Biochemist: The target is Gel scht, from the Telluria group: MSALLVGGAALAAGPDDPSVQIKAPQASYKLHAQEFRDFAYVYVLANAQAIRFTQTGRRYWASLGSADKVELYPVAANVFVTQAGARVEFSDQGEQVAIDNFERLPSSAALGASKVRMVAAR

The starting design is a nanobody, numbered sequentially rather than by an antibody scheme: EVQLVESGGGVVQPGGSLRLSCAASGFTISRVFMAWYRQAAGIERELIASIIRSGTTYYVDSVKGRFTISRDNSENTMYLQMNSLRAEDTGLYYCARIIGGPEPSIYWGQGTLVTVSS

Modelled complex:
């Protein structure tokens, strides 16, 4: 079901208005500042790459090695997704992270088949 | 002082088995992300298996089903059981302690040599 209680920008036009091509925001979860604090570290991936998680204001980011950062959208207190479909899940109070669809991160060193799952620790 | 001491390498025929050991001191292996890497001549060190704090394991495809990573927390020792060895498994095998956080680090042992030759 849609997030009907959290409307988007003003909806002055009907459903087939070409000016409304807004993807729904990631409105599934809203973190308090301290909730990301346990994740805002460098994690070392099982393939020896480093991934850094940061927060700037109300936005969250991941950067793999020296790659440009990508935005993370929270969908739970410990789960984030990127626009390209990578899914980042922290566990063990932020000591570990698992990344599904790892190959969709910029500069991923994903070898082998699609749907790579990567594990990292801090 | 943190130390990682690998042992158990040697010469083995194709199809054979070896068990590598990594004795750790200066830290508790069950509290950190531990891994085995290997380095064949002329190529960079590659991850082959890892075990995270919870005991969940990861393997690269080339060793999956043949190699098993494990640890004995009472001996503070990590193992790599290598079965169905192939010539391509020849190389220097390192255990590693992997730490993230504000200052990430990988601490390496000195390595143990595995030679698979017919």
């Amino acid at each position: 079901m849609s997030a009907l209680l959290v409307g988007g920008a003003a909806l002055a036009a009907g459903p087939d208005d070409p000016s409304v091509q807004i993807k729904a925001p990631q409105a599934s979860y809203k973190l308090h500042a301290q909730e990301f604090r346990d994740f805002a570290y460098v994690y070392v991936l099982a393939n020896a790459q480093a991934i850094r998680f940061t927060q700037t204001g109300r936005r969250y980011w991941a950067s793999l090695g020296s790659a440009d950062k990508v935005e993370l959208y929270p969908v739970a207190a410990n789960v984030f997704v990127t626009q390209a479909g990578a899914r980042v899940e922290f566990s063990d109070q932020g000591e570990q992270v698992a990344i599904d669809n790892f190959e969709r991160l910029p500069s991923s060193a994903a070898l082998g088949a699609s749907k790579v799952r990567m594990v990292a620790a801090r | 002082e943190v130390q990682l001491v690998e042992s158990g390498g040697g010469v083995v025929q194709p199809g054979g088995s070896l068990r590598l050991s990594c004795a750790a001191s200066g830290f508790t292996i069950s509290r950190v992300f531990m891994a085995w890497y290997r380095q064949a001549a002329g190529i960079e060190r590659e991850l082959i298996a890892s075990i995270i704090r919870s005991g969940t394991t990861y393997y690269v495809d080339s060793v999956k089903g043949r190699f098993t990573i494990s640890r004995d927390n009472s001996e503070n020792t990590m193992y790599l059981q290598m079965n169905s060895l192939r010539a391509e498994d020849t190389g220097l095998y390192y255990c590693a302690r992997i730490i993230g956080g504000p200052e990430p680090s990988i601490y390496w042992g000195q390595g143990t040599l595995v030679t698979v030759s017919s």

How does it sit on the target?

Structural biologist: It has no reliable placement, so I can't say what any of its residues touch. All structures and outcomes here are computed predictions, untested by experiment.

Biochemist: Would the I52H/R53Y/G100D/P104W variant, with edits in the binder's CDR2 and CDR3 loops, be a stronger or a weaker candidate for binding?

Structural biologist: Weaker, the prediction suggests. It adds aromatic rings and shifts the charge toward negative, but its position stays uncertain, so no contact explains the loss.

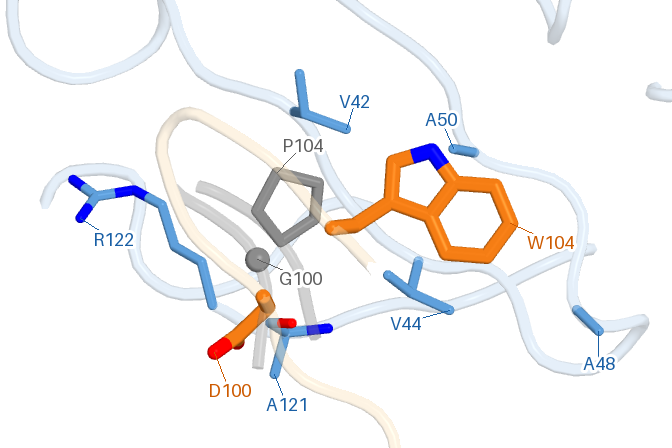
Binder edits P104W/G100D with target Val42, Val44, Ala48 and Ala50; in the close-ups, old side chains are gray, new ones orange and target residues blue. Dashes in these pictures mark polar contacts in a single prediction; a bond that most other predictions lack is treated as absent in the text.

Biochemist: Is F33V/R53L/G101A/P104G predicted to bind more tightly than the running best, still the starting design?

Structural biologist: No, it is predicted to bind less tightly, again without a settled pose. Losing the CDR1 aromatic ring or loosening CDR3 by removing a proline could matter, but the edits can't be separated.

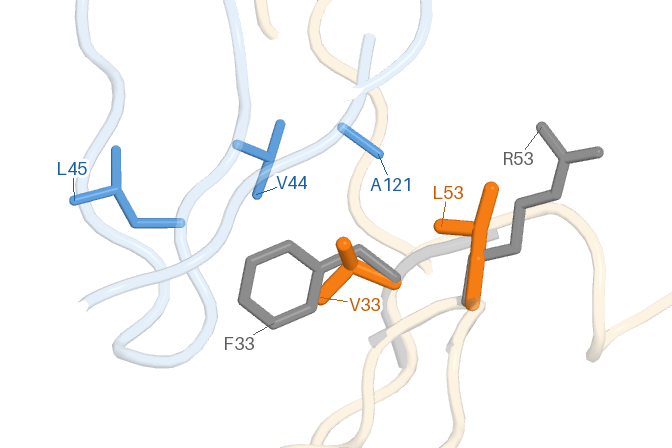
Binder edits F33V/R53L with target Val44, Leu45 and Ala121, the old binder overlaid on the new pose.

Biochemist: If Y58I were made in CDR2, would you expect a stronger or weaker binder?

Structural biologist: Weaker, as modelled. This edit stands alone, so tyrosine seems preferable to isoleucine here, though without a dependable pose I can't say whether its ring or hydroxyl matters.

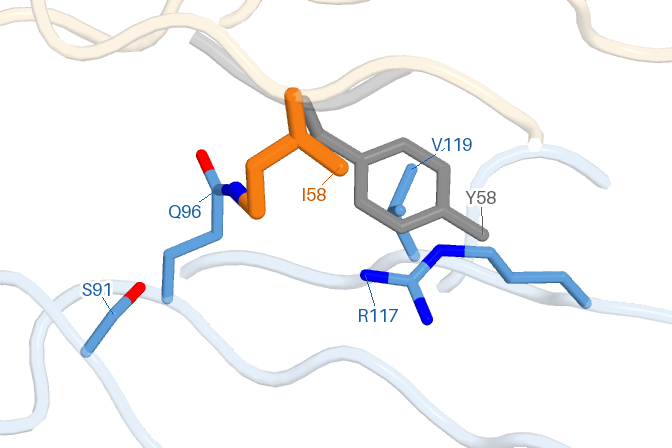
Binder edit Y58I with target Ser91, Gln96, Arg117 and Val119, the old binder overlaid on the new pose.

Biochemist: With T57I/I98D/P104F/I106W, does the modelled binder become less sticky toward the target?

Structural biologist: Yes, less sticky in the prediction. CDR3 gains large aromatics and an acid, and CDR2 loses a hydroxyl, yet no clear interface emerges.

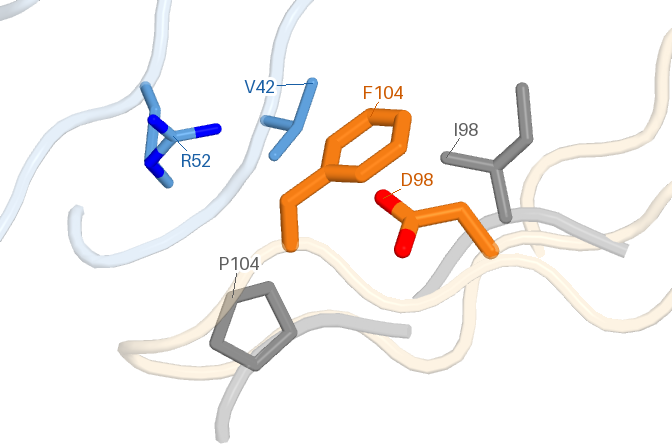
Binder edits P104F/I98D with target Val42 and Arg52, the old binder overlaid on the new pose.

Biochemist: Could I52Y/I98V/G100W/G101I cost the binder some of its predicted grip?

Structural biologist: Yes, the computed grip loosens, and the placement remains unresolved. Replacing both glycines with bulky residues may restrict the shapes CDR3 can take, but that is conjecture.

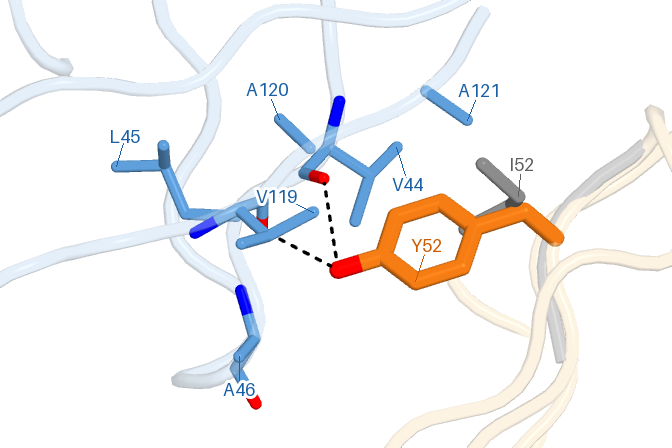
Binder edit I52Y with target Val44 to Ala46 and Val119 to Ala121, the old binder overlaid on the new pose.

Biochemist: Does computed binding get worse or better with just I98D/P104F?

Structural biologist: Most likely worse, going by the prediction. This CDR3 pair trades a hydrophobic side chain for a charge and a proline for an aromatic. With no trustworthy contacts, either could be responsible.

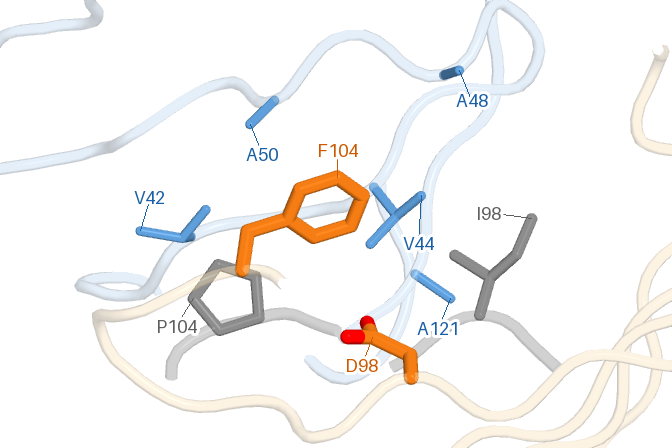
Binder edits P104F/I98D with target Val42, Val44, Ala48 and Ala50.

Biochemist: Would F33L/S54D/G100F/G101T be a stronger or a weaker candidate?

Structural biologist: Weaker, it seems from the modelling. All three binding loops change and the binder still finds no definite seat, so the cause stays open.

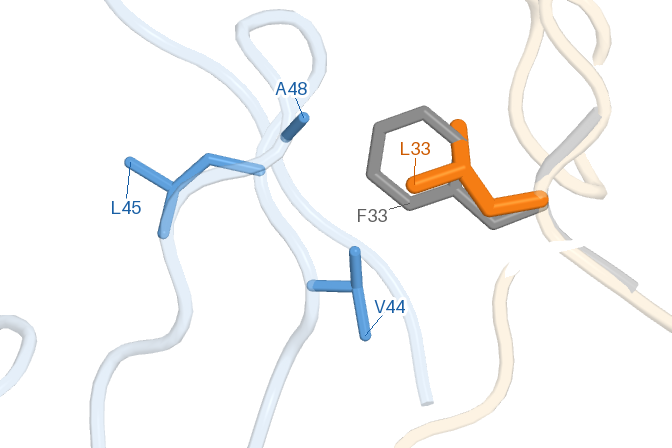
Binder edit F33L with target Val44, Leu45 and Ala48, the old binder overlaid on the new pose.

Biochemist: Is G101L/I106L expected to bind more tightly than the running best?

Structural biologist: No, less tightly, as computed. Glycine to leucine is the bigger chemical change, since the other edit only moves a branch, but there is no firm structure to support blaming it.

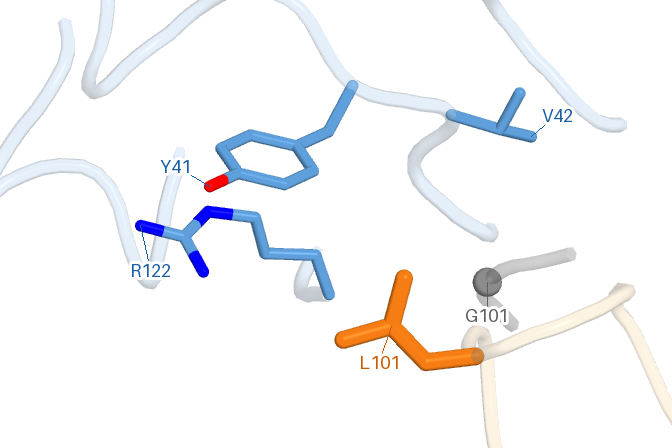
Binder edit G101L with target Tyr41, Val42 and Arg122, the old binder overlaid on the new pose.

Biochemist: If only G101A were made, would you call the modelled result stronger or weaker?

Structural biologist: Weaker, by prediction, and still not reliably placed. Even an added methyl group is unfavorable, perhaps because the loop needs backbone angles that glycine reaches most easily.

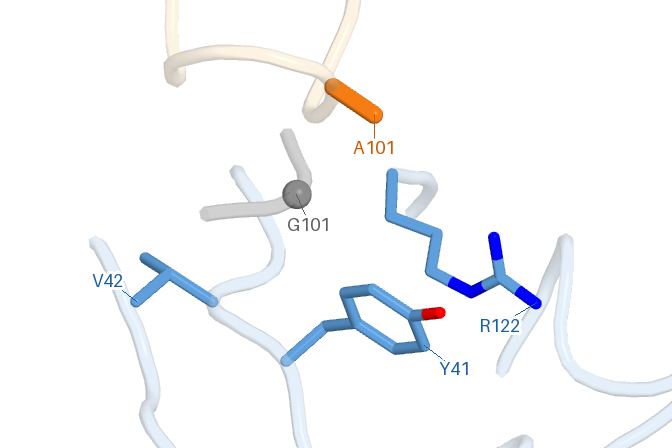
Binder edit G101A with target Tyr41, Val42 and Arg122.

Biochemist: Does S50D/I52S/G101H/I106F make the binder less sticky in the prediction?

Structural biologist: Yes, it is expected to be less sticky. CDR2 becomes more polar and binder Gly101 is lost again, but the pose is too doubtful to explain the result.

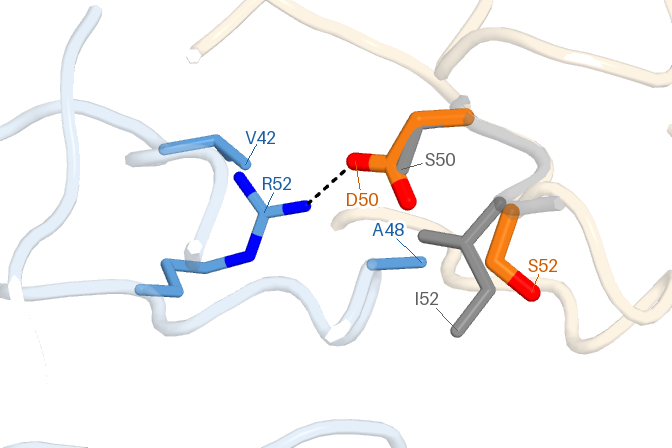
Binder edits I52S/S50D with target Val42, Ala48 and Arg52, the old binder overlaid on the new pose.

Biochemist: Could I52M/I98D cost some of the computed grip?

Structural biologist: Yes, the predicted grip loosens, with no interface I can trust. Every variant with binder Asp98 has fared worse so far, though always alongside other edits.

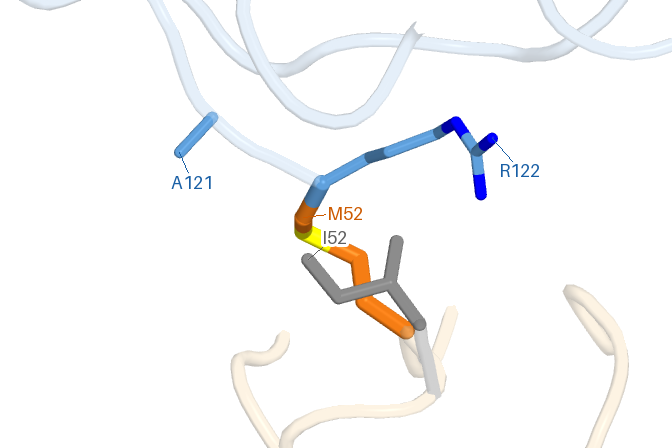
Binder edit I52M with target Ala121 and Arg122, the old binder overlaid on the new pose.

Biochemist: Does modelled binding get worse or better with F33E/Y58W?

Structural biologist: Worse, the prediction says. A CDR1 ring becomes an acid while a CDR2 ring grows. Either might hinder packing, but the binder's location remains unclear.

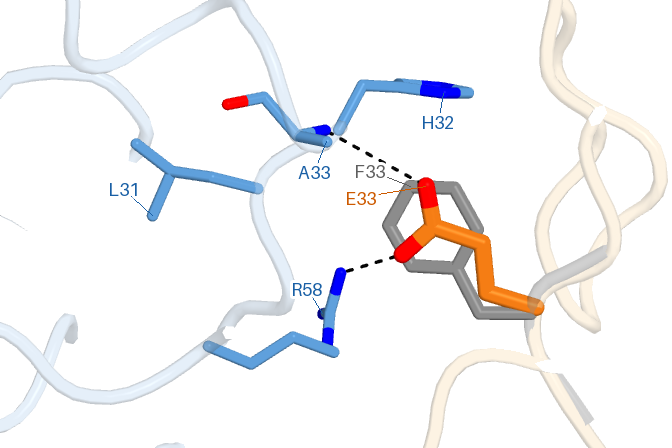
Binder edit F33E with target Leu31, His32, Ala33 and Arg58, the old binder overlaid on the new pose.

Biochemist: Would I52M alone be a stronger or a weaker candidate?

Structural biologist: Stronger, the prediction suggests, and it becomes the running best. The binder now has a well-defined pose, with its Met52 against target Ala46, Val119, Ala120 and Ala121. Methionine is longer and more flexible than isoleucine, which probably lets it settle across these small nonpolar side chains. Since I52M/I98D fares worse, the aspartate appears to account for that pair's loss.

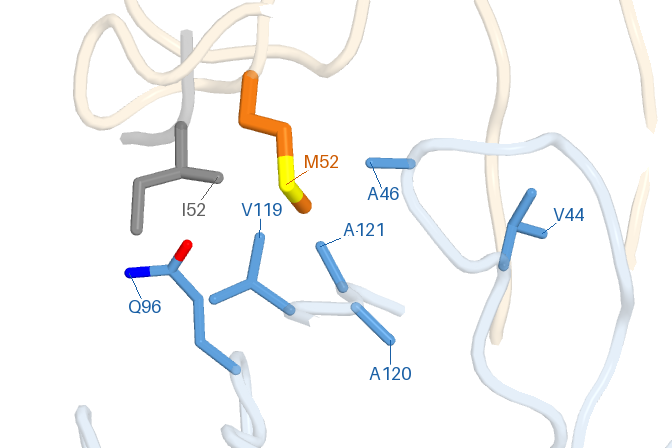
Binder edit I52M with target Ala46, Val119, Ala120 and Ala121.

Biochemist: With Met52 carried forward, is I98L/P104F predicted to bind more tightly than the running best?

Structural biologist: Beforehand, binder Ile98 rests on target Val44, and binder Pro104 on target Val42. And yes, the variant is predicted to bind far more tightly, so both edits are kept. Leu98 holds target Val44 and adds Ala48, while Phe104 spans target Val42, Val44 and Ala50. The backbone of binder Pro102 also gains a hydrogen bond to target Arg52. Fuller coverage of these hydrophobic strands probably explains the gain, though neither edit can be credited alone.

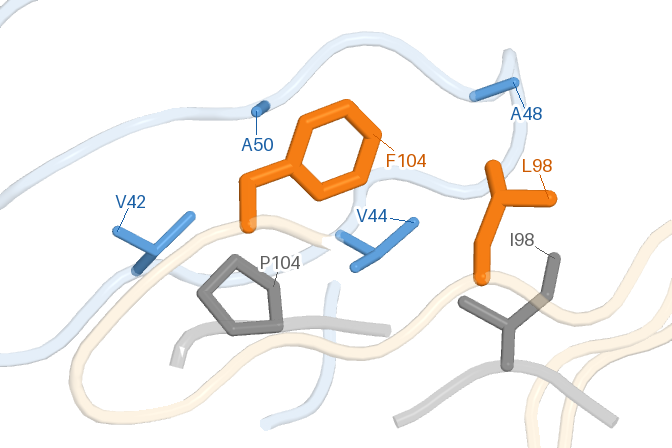
Binder edits P104F/I98L with target Val42, Val44, Ala48 and Ala50.

Biochemist: If R31K/T57I/L98D/P102F were made, would you expect a stronger or weaker binder?

Structural biologist: In the running best, binder Arg31 and Thr57 make no consistent contact. Leu98 lies against target Val44 and Ala48, and Pro102 leans on target Tyr41 besides making its backbone bond. The variant is predicted to be far weaker, and is dropped. The defined pose disappears. I suspect Asp98, because burying a charge against nonpolar residues is costly and I98D is already implicated, but the other edits may contribute.

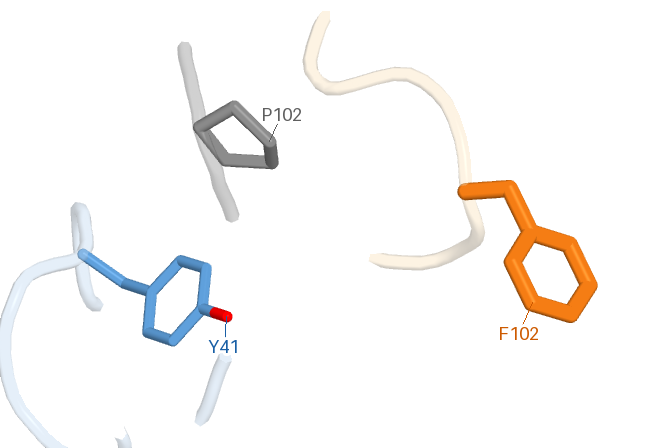
Binder edit P102F with target Tyr41, the variant overlaid on the earlier design's pose.

Biochemist: With R53K/T56I/I99T/P102R, is the binder expected to become less sticky?

Structural biologist: Binder Arg53 only grazes target Glu95, Ala121 and Arg122. Thr56 brushes target Val119, Ile99 brushes target Val44, and Pro102 has the contacts just described. No, the modelled binder becomes stickier, making this the running best. Lys53 forms a hydrogen bond to the backbone of target Arg122, while Ile56 and Thr99 keep the same faint contacts. Arg102 loses the packing against target Tyr41 but retains the backbone bond to target Arg52. The new lysine bond is a plausible source of the gain, though no variant isolates it.

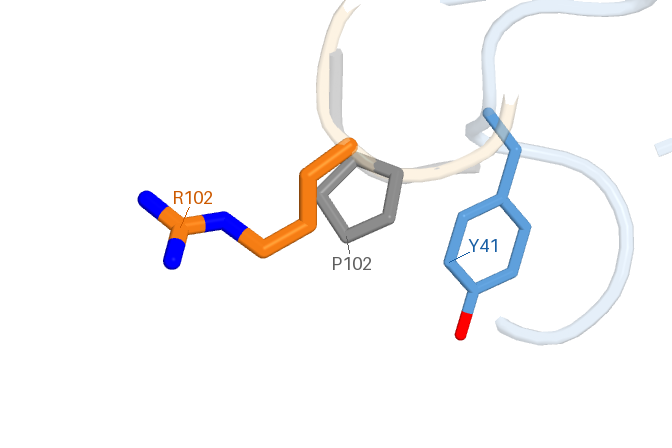
Binder edit P102R with target Tyr41.

Biochemist: Which design is best overall?

Structural biologist: That one, carrying I52M/R53K/T56I/I98L/I99T/P102R/P104F. It has a confidently modelled interface and is predicted to bind far better than the start: EVQLVESGGGVVQPGGSLRLSCAASGFTISRVFMAWYRQAAGIERELIASIMKSGITYYVDSVKGRFTISRDNSENTMYLQMNSLRAEDTGLYYCARLTGGREFSIYWGQGTLVTVSS

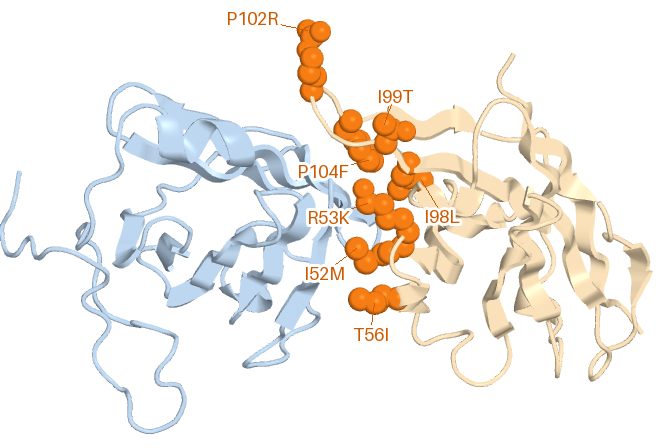
The whole final complex, with the target pale blue, the binder pale orange and side chains that differ from the start as orange spheres.

Biochemist: So what does this target want from a binder?

Structural biologist: The predictions favor hydrophobic coverage of its valine- and alanine-rich strands. On the binder, that means flexible Met52 over target Ala46, Val119 and Ala120, aliphatic Leu98 over target Val44 and Ala48, and aromatic Phe104 over target Val42, Val44 and Ala50. Unchanged binder residues complete the patch: Phe33 covers target Val44, Leu45, Ala46 and Ala48, Tyr58 meets target Ala46 and Asn47, and framework Leu47 meets target Asn47 and Ala48.

Polar contacts rely on backbones. Binder Ser50 and Lys53 hydrogen-bond to the backbones of target Ala46 and Arg122, respectively. Binder Gly101 pairs backbone to backbone with target Val42, and binder position 102 offers its backbone to target Arg52 as either proline or arginine.

The predictions argue against aspartate at binder position 98, isoleucine at 58, and even alanine in place of Gly101. Keeping Phe33 and Gly100 also looks prudent, although they are only ever replaced alongside other edits. Such groups need cautious reading, since Met52 and Phe104 both appear in losing variants as well as in the best design.